# Mutations in a minibinder against a Streptomyces DUF2690 domain-containing protein

The target is a DUF2690 domain-containing protein from Streptomyces.

Target sequence: MAFSSTAKRAAVVAASTLALALGMTGTSHALARDGVDPNASGCSSDAFTARQAHILDRDGRTYIGVVELRYSPSCRTTWVRVQGDQPYLHGKVQRTQDYAQQECGSVDYSASLGQYYCFSPMLNDAGYTSYAFGYEVRNGVVSNEAITTIY

Starting binder: MAPFSAEELQMMLRALVRQGVAEGLSPEKRKKAEDVAAGKLKLTSPEQRKEMMEIIFEGFEKARR

Folding the sequences together gives this model.
């Protein structure tokens, strides 16, 4: 099981900055490492789960999976990883300041975790904050959405 | 113009409501969040989408308390 409670200081007051940016209308741009694979770049080697949320069924009781906001200190990048018991996983990571986003690729199975998973390309998070959301997609229908807090 | 689509904002608001985060919002904002999440209120203008983003991030801020 790769998930852990991490001792991170994620107390960054980024919400007020986002509110100001929203008042100016949205801006979208690519930053260094945006869209780069976290494994091929080597950034995943020191990554940890900065934030997470359980993906539960409609009744809020049955585990479906977990959405993780992953962060690499060496690269100062972030991405989403979604894990779960079923292959219907999807998710997105979004940067709060400019609304840039990346989304999960194909769902694969991890024998070591005993779970399905997907992950996204990275967003540059140096001096920025991000969050992730995860959900199920079955026959094009989105359900059981979960969202992390900001890191 | 708002940076997120109405569909993306609805997805975020569904998650926010399911997780109980909207409980920290004012009754008016909570109802708007719940109505968008349920599909009862459509986001047809950039102003509505910007308002929903503000509500989402206010919910996150209050949920930390």
């Amino acid at each position: 099981m790769a998930f852990s409670s991490t001792a991170k200081r994620a107390a960054v007051v980024a919400a007020s900055t986002l509110a100001l940016a929203l008042g100016m209308t949205g801006t979208s741009h690519a930053l260094a490492r945006d869209g780069v694979d976290p494994n091929a770049s080597g950034c995943s080697s020191d990554a940890f789960t900065a934030r997470q949320a359980h993906i539960l069924d409609r009744d809020g009781r049955t585990y479906i999976g977990v959405v993780e906001l992953r962060y690499s200190p060496s690269c100062r990048t972030t991405w989403v990883r979604v894990q779960g018991d079923q292959p219907y996983l999807h998710g997105k990571v979004q940067r709060t300041q400019d609304y840039a986003q990346q989304e999960c690729g194909s769902v694969d199975y991890s024998a070591s975790l005993g779970q399905y998973y997907c992950f996204s390309p990275m967003l540059n998070d140096a001096g920025y904050t991000s969050y992730a959301f995860g959900y199920e997609v079955r026959n094009g229908v989105v359900s059981n959405e979960a969202i992390t807090t900001i890191y | 113009m708002a940076p997120f689509s109405a569909e993306e904002l609805q997805m975020m608001l569904r998650a926010l409501v399911r997780q109980g985060v909207a409980e920290g919002l004012s009754p008016e904002k909570r109802k708007k969040a719940e109505d968008v999440a349920a599909g009862k209120l459509k986001l047809t203008s950039p102003e509505q989408r910007k308002e929903m983003m503000e509500i989402i991030f206010e919910g996150f801020e209050k949920a930390r308390r």

All structures and effects on binding described here are computed predictions, not laboratory measurements.

## Trial 1: A to E at position 2

Introducing A to E at position 2 keeps predicted affinity near that of the starting binder, the first baseline. In the binder's N-terminal loop, A2 has no steady target contact, and E2 only grazes target Y99. Binder M1 gains packing on target D98, but the mutation is not kept.

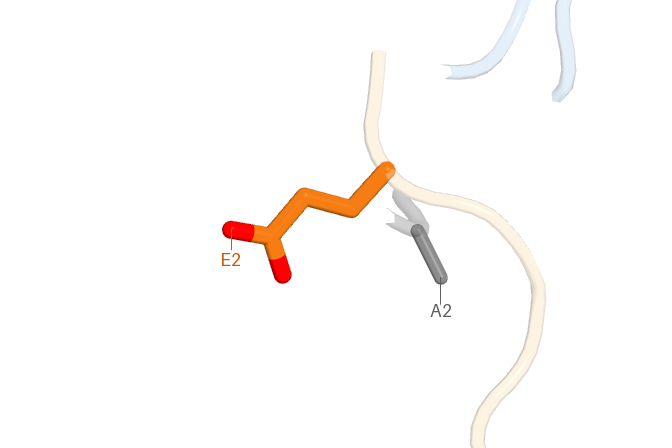
A to E at position 2, with the old side chain gray and the new one orange; target residues, otherwise blue, are too distant to appear. Only one of the repeated predictions is pictured each time, with dashes for its possible hydrogen bonds; the text goes by what most predictions agree on, which may be fewer bonds.

## Trial 2: F to Y at position 4

F to Y at position 4 versus the baseline: equivalent in predicted binding. Either ring at this loop position rests against target Q94 and Y99, so the added hydroxyl appears to offer little. The binder keeps F4.

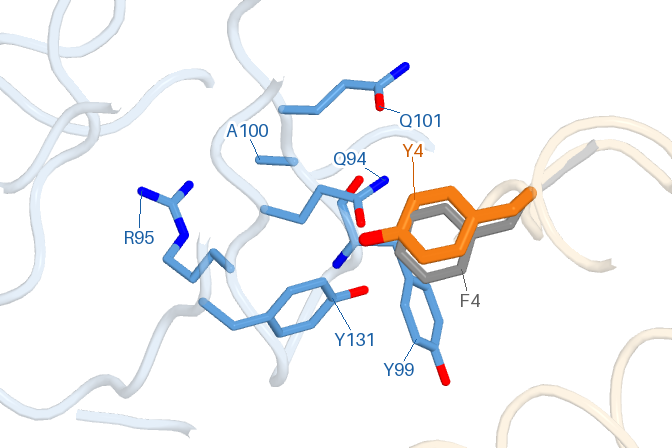
F to Y at position 4, beside target Q94, Y99 and Q101.

## Trial 3: R to E at position 18

In summary, R to E at position 18 is a predicted setback. R18, in binder helix 1, hydrogen bonds to the backbone of target L56 and D57 and packs against N144, whereas the variant cannot be placed reliably. A carboxylate cannot donate hydrogen bonds to backbone carbonyls, which may explain the loss.

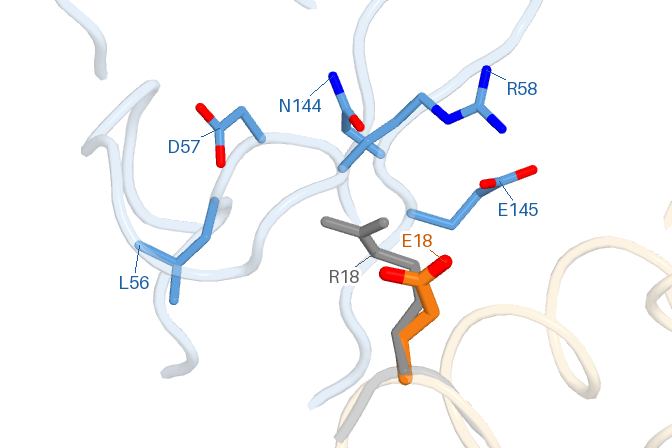
R to E at position 18, overlaid on the baseline pose, with target L56, D57 and N144.

## Trial 4: R to N at position 14

With R to N at position 14, modelled binding deteriorates. R14, in binder helix 1, lies against target E145 and forms a salt bridge with it. The variant's position on the target is uncertain, plausibly because a short, neutral amide cannot replace that charge pair.

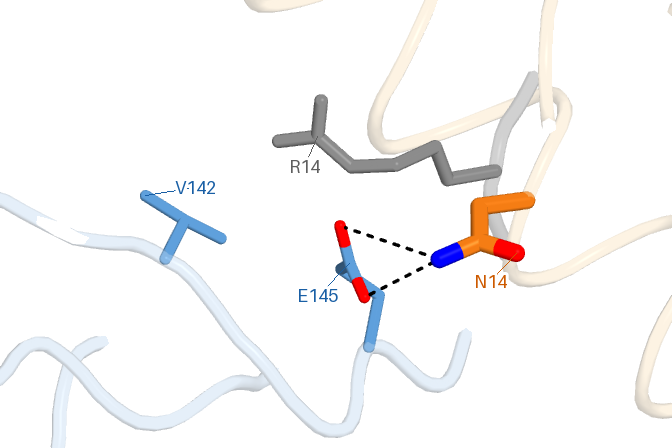
R to N at position 14, near target V142 and E145.

## Trial 5: A to I at position 15

In the calculations, A to I at position 15 is predicted to weaken binding. Binder A15, in helix 1, nestles against target E145, A146 and I147, and the variant yields no dependable complex. A branched side chain probably needs more room than this site offers.

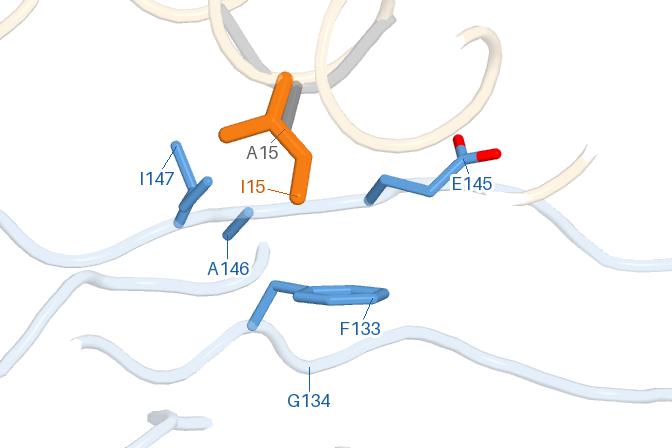
A to I at position 15, overlaid on the baseline pose, with target E145, A146 and I147.

## Trial 6: M to A at position 1

Introducing M to A at position 1 leaves predicted affinity about the same. The binder's terminal M1 has no consistent partner, while A1 touches target Y99. Binder R64 also approaches the like-charged target R51, and binder F60 loses target T149. These changes may be minor or may cancel, and the baseline stands.

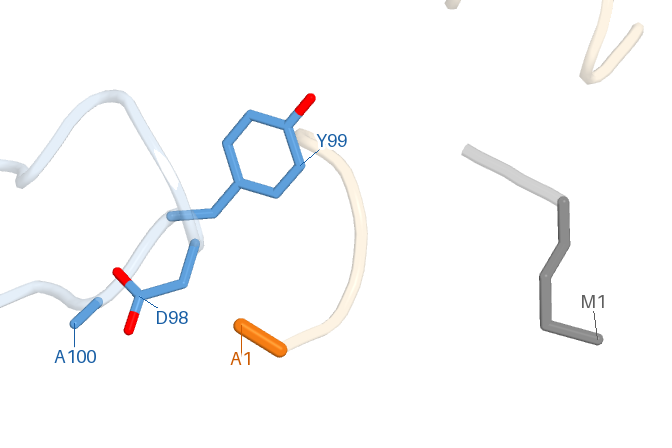
M to A at position 1, with the old binder overlaid on the new pose, near target D98, Y99 and A100.

## Trial 7: F to D at position 57

F to D at position 57 versus the baseline: weaker predicted binding. F57, in binder helix 3, packs against target T96 and I150; with aspartate there, the binding geometry is unresolved. The mutation likely removes useful nonpolar surface and adds a charge that is costly to bury.

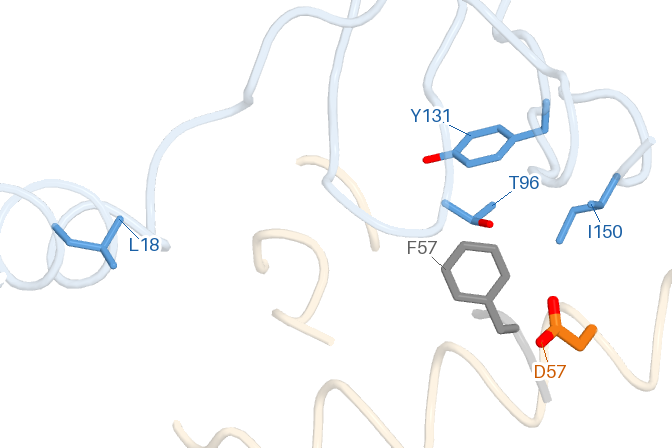
F to D at position 57, with target T96, Y131 and I150.

## Trial 8: R to Y at position 18

Overall, R to Y at position 18 is a setback for computed binding. No trustworthy arrangement replaces the one in which binder R18 reaches the backbone of target L56 and D57. Tyrosine offers bulk and a hydroxyl, but apparently cannot stand in for a flexible, positively charged donor.

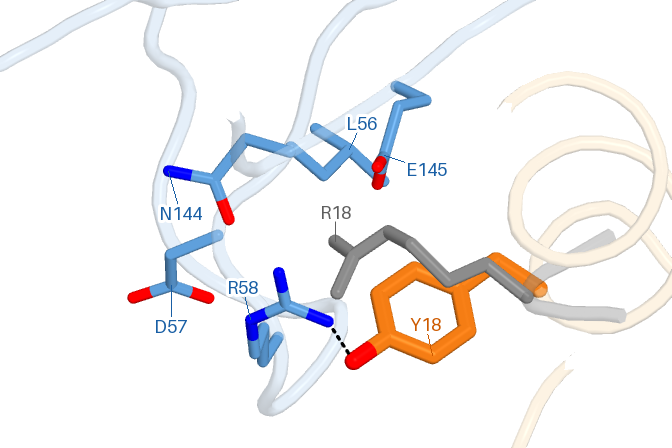
R to Y at position 18, near target L56, D57 and N144.

## Trial 9: R to S at position 18

With R to S at position 18, predicted binding falls below the baseline. The binder's placement is again doubtful, and serine is probably too short to reach target L56 and D57. Losses with acidic, aromatic and small polar replacements suggest that arginine itself matters, and it stays.

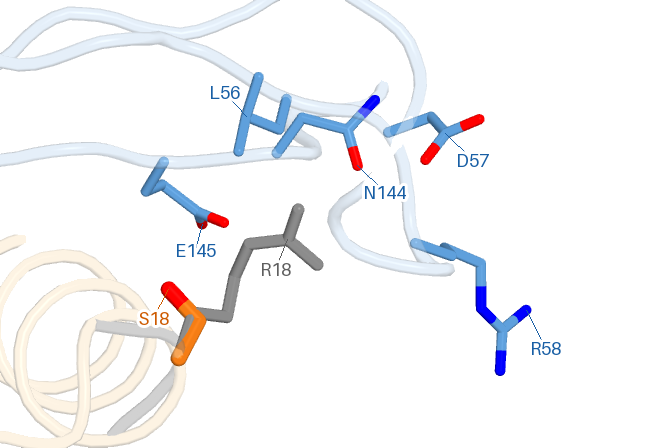
R to S at position 18, overlaid on the baseline pose, with target L56, D57 and N144.

## Trial 10: E to F at position 8

The calculations predict that E to F at position 8 leaves binding essentially unchanged. Binder E8, in helix 1, forms a salt bridge with target K92. The ring instead packs against target K92 and F133, and the pose shifts. Packing may offset the lost charge pair in this setting, but the mutation is not carried forward.

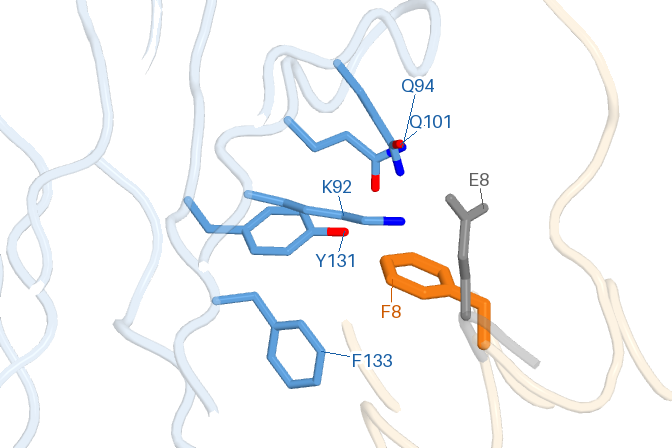
E to F at position 8, with target K92, Q101 and F133.

## Trial 11: F to N at position 4

Introducing F to N at position 4 greatly raises predicted affinity. Binder F4 lies against target Q94 and Y99, whereas N4 hydrogen bonds to Q94. Binder M1 now reaches target Y99, and binder Q19 loses its packing on target I147. Removing a bulky ring may let the loop settle better, so the hydrogen bond need not be the cause. This variant becomes the baseline.

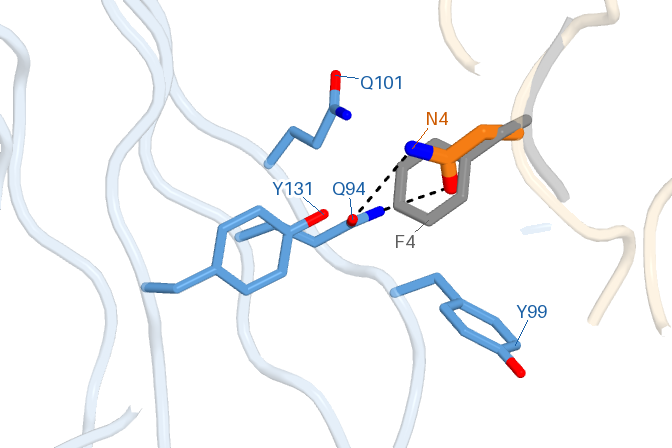
F to N at position 4, with the old binder overlaid on the new pose, near target Q94 and Y99.

## Trial 12: F to L at position 60

F to L at position 60 versus the new baseline: stronger predicted binding. In binder helix 3, L60 keeps the ring's contacts with target Y131, I147, T149 and I150, giving up T148. A smaller aliphatic side chain may fit this patch more comfortably.

Further away, binder M1 trades packing on target Y99 for a backbone hydrogen bond to K92, while binder P3 and E8 gain packing on target Q101 and F133, respectively. L60 joins N4 in the baseline.

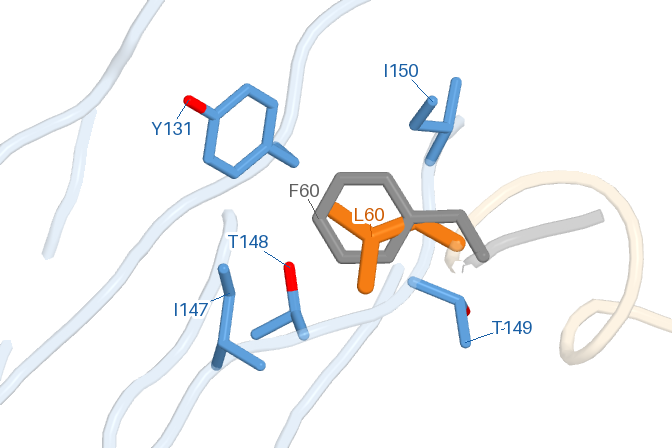
F to L at position 60, with target Y131 and I147 through I150.

## Trial 13: E to F at position 8, alongside N4 and L60

On this baseline, E to F at position 8 amounts to a predicted setback. Binder E8 now hydrogen bonds to target Q101 and packs against F133, besides its salt bridge to K92. The ring offers only packing on target K92 and F133, and binder M1 loses its hydrogen bond. Glutamate has more to lose here than in trial 10, which may explain the different outcome.

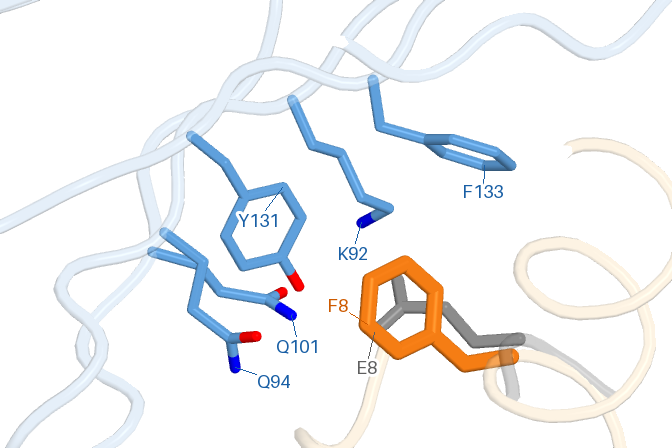
E to F at position 8, near target K92, Q101 and F133.

## Trial 14: L to W at position 60

With L to W at position 60, modelled binding deteriorates sharply. Binder W60 keeps leucine's packing partners and adds a hydrogen bond to the backbone of target T148, while binder R64 meets target I150. However, binder M1 loses its hydrogen bond to target K92, and binder E8 and F57 lose packing on target F133 and Y99, respectively. The large indole may fit locally at the expense of the wider interface.

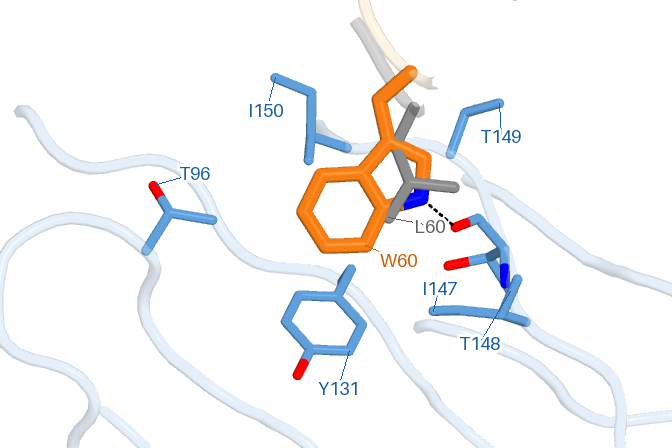
L to W at position 60, with target Y131 and I147 through I150.

## Trial 15: A to K at position 15

In the calculations, A to K at position 15 is predicted to weaken binding severely. Alanine's close fit against target E145, A146 and I147 gives way to a complex that cannot be modelled with confidence. As with isoleucine, crowding is the likely cause, despite the acidic target residue nearby.

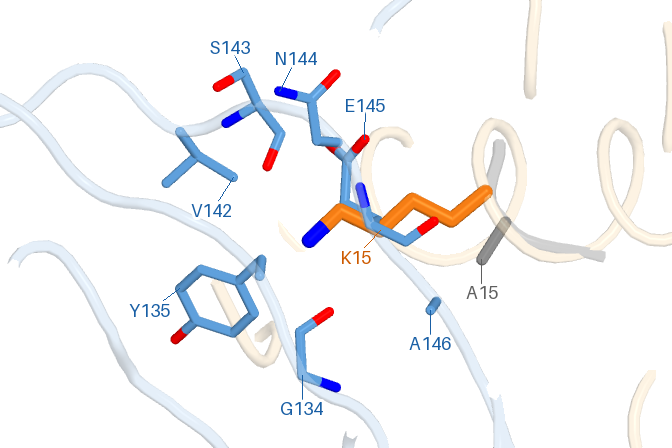
A to K at position 15, overlaid on the baseline pose, with target Y135, E145 and A146.

## Trial 16: V to Y at position 21

Introducing V to Y at position 21 raises the binder's predicted affinity. V21, in a binder loop, makes no lasting target contact, while Y21 reaches target I147 and T149, plausibly extending the packed surface. Binder M1 returns to target Y99 and loses its bond to K92. Binder E8 gains packing on target K92, and both E8 and binder P3 let go of target Q101. Y21 enters the baseline.

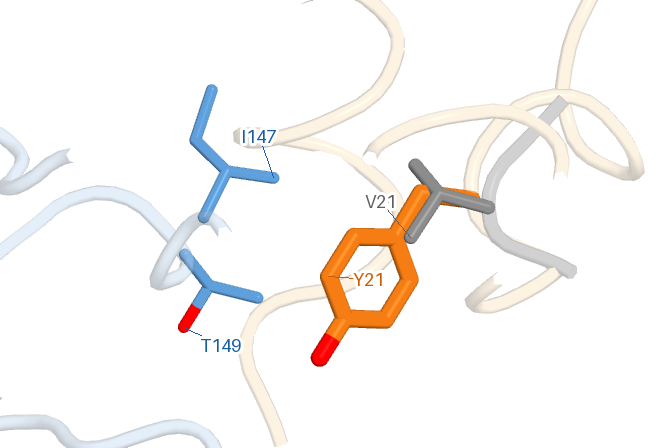
V to Y at position 21, beside target I147 and T149.

## Trial 17: N to P at position 4

N to P at position 4 versus the baseline: equivalent in computed binding. Proline forfeits the hydrogen bond to target Q94 and only brushes Q94 and Q101. Binder E8, F57 and R64 gain contacts with target Q101, I150 and R51, respectively, while binder M12 loses target Y131. Avoiding aromatic bulk may therefore matter more than the hydrogen bond, although the new contacts could be compensating. The binder keeps N4.

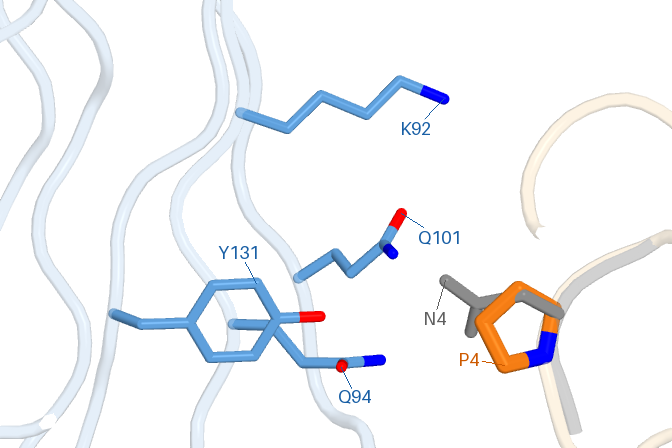
N to P at position 4, near target Q94 and Q101.

## Trial 18: M to R at position 11

In summary, M to R at position 11 is a neutral change for predicted binding. In binder helix 1, both residues pack against target F133 and Y135, with arginine touching E145 in place of V142. Its long aliphatic stem probably substitutes for methionine. The baseline is unchanged.

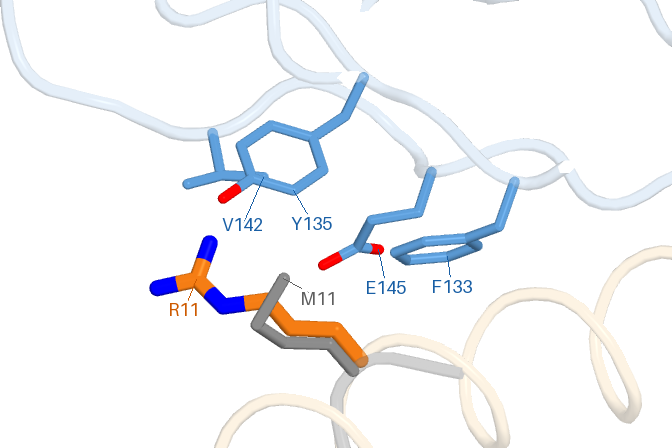
M to R at position 11, with target F133, Y135, V142 and E145.

## Trial 19: L to M at position 60

With L to M at position 60, predicted binding holds steady. Methionine contacts target Y131, I147, T149 and I150 just as leucine does, and binder F57 gains target I150. Either medium-sized nonpolar side chain seems to suit the patch, and the binder keeps L60.

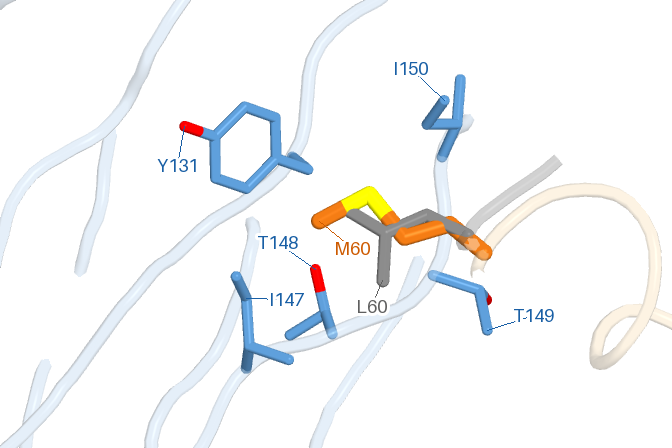
L to M at position 60, with target Y131 and I147 through I150.

## The resulting design

The best design combines F to N at position 4, F to L at position 60 and V to Y at position 21. It is predicted to bind far better than the starting binder.

Final sequence: MAPNSAEELQMMLRALVRQGYAEGLSPEKRKKAEDVAAGKLKLTSPEQRKEMMEIIFEGLEKARR

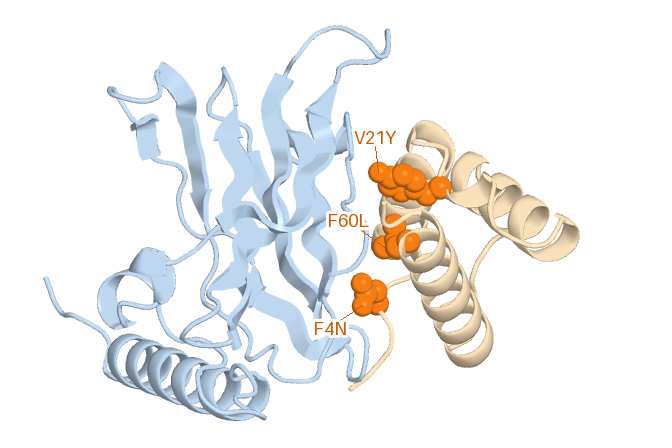
The final complex, with the target pale blue, the binder pale orange and side chains that differ from the start as orange spheres.

## What the target wants from a binder

The predictions favor a binder that engages the target loop from E145 to I150 and the strand residues Y131, F133 and Y135. On binder helix 1, they favor R14 paired with target E145, a small A15 against that loop, and R18 reaching the backbone of target D57. Binder E8 is preferred opposite target K92 once N4 and L60 are present, while position 11 accepts methionine or arginine.

Elsewhere on the binder, they favor asparagine or proline at position 4, tyrosine at 21, phenylalanine at 57, and leucine or methionine at 60. They disfavor aromatic residues at 4 and 60, larger side chains at 15, an acid at 57, and removal of the arginine at 14 or 18.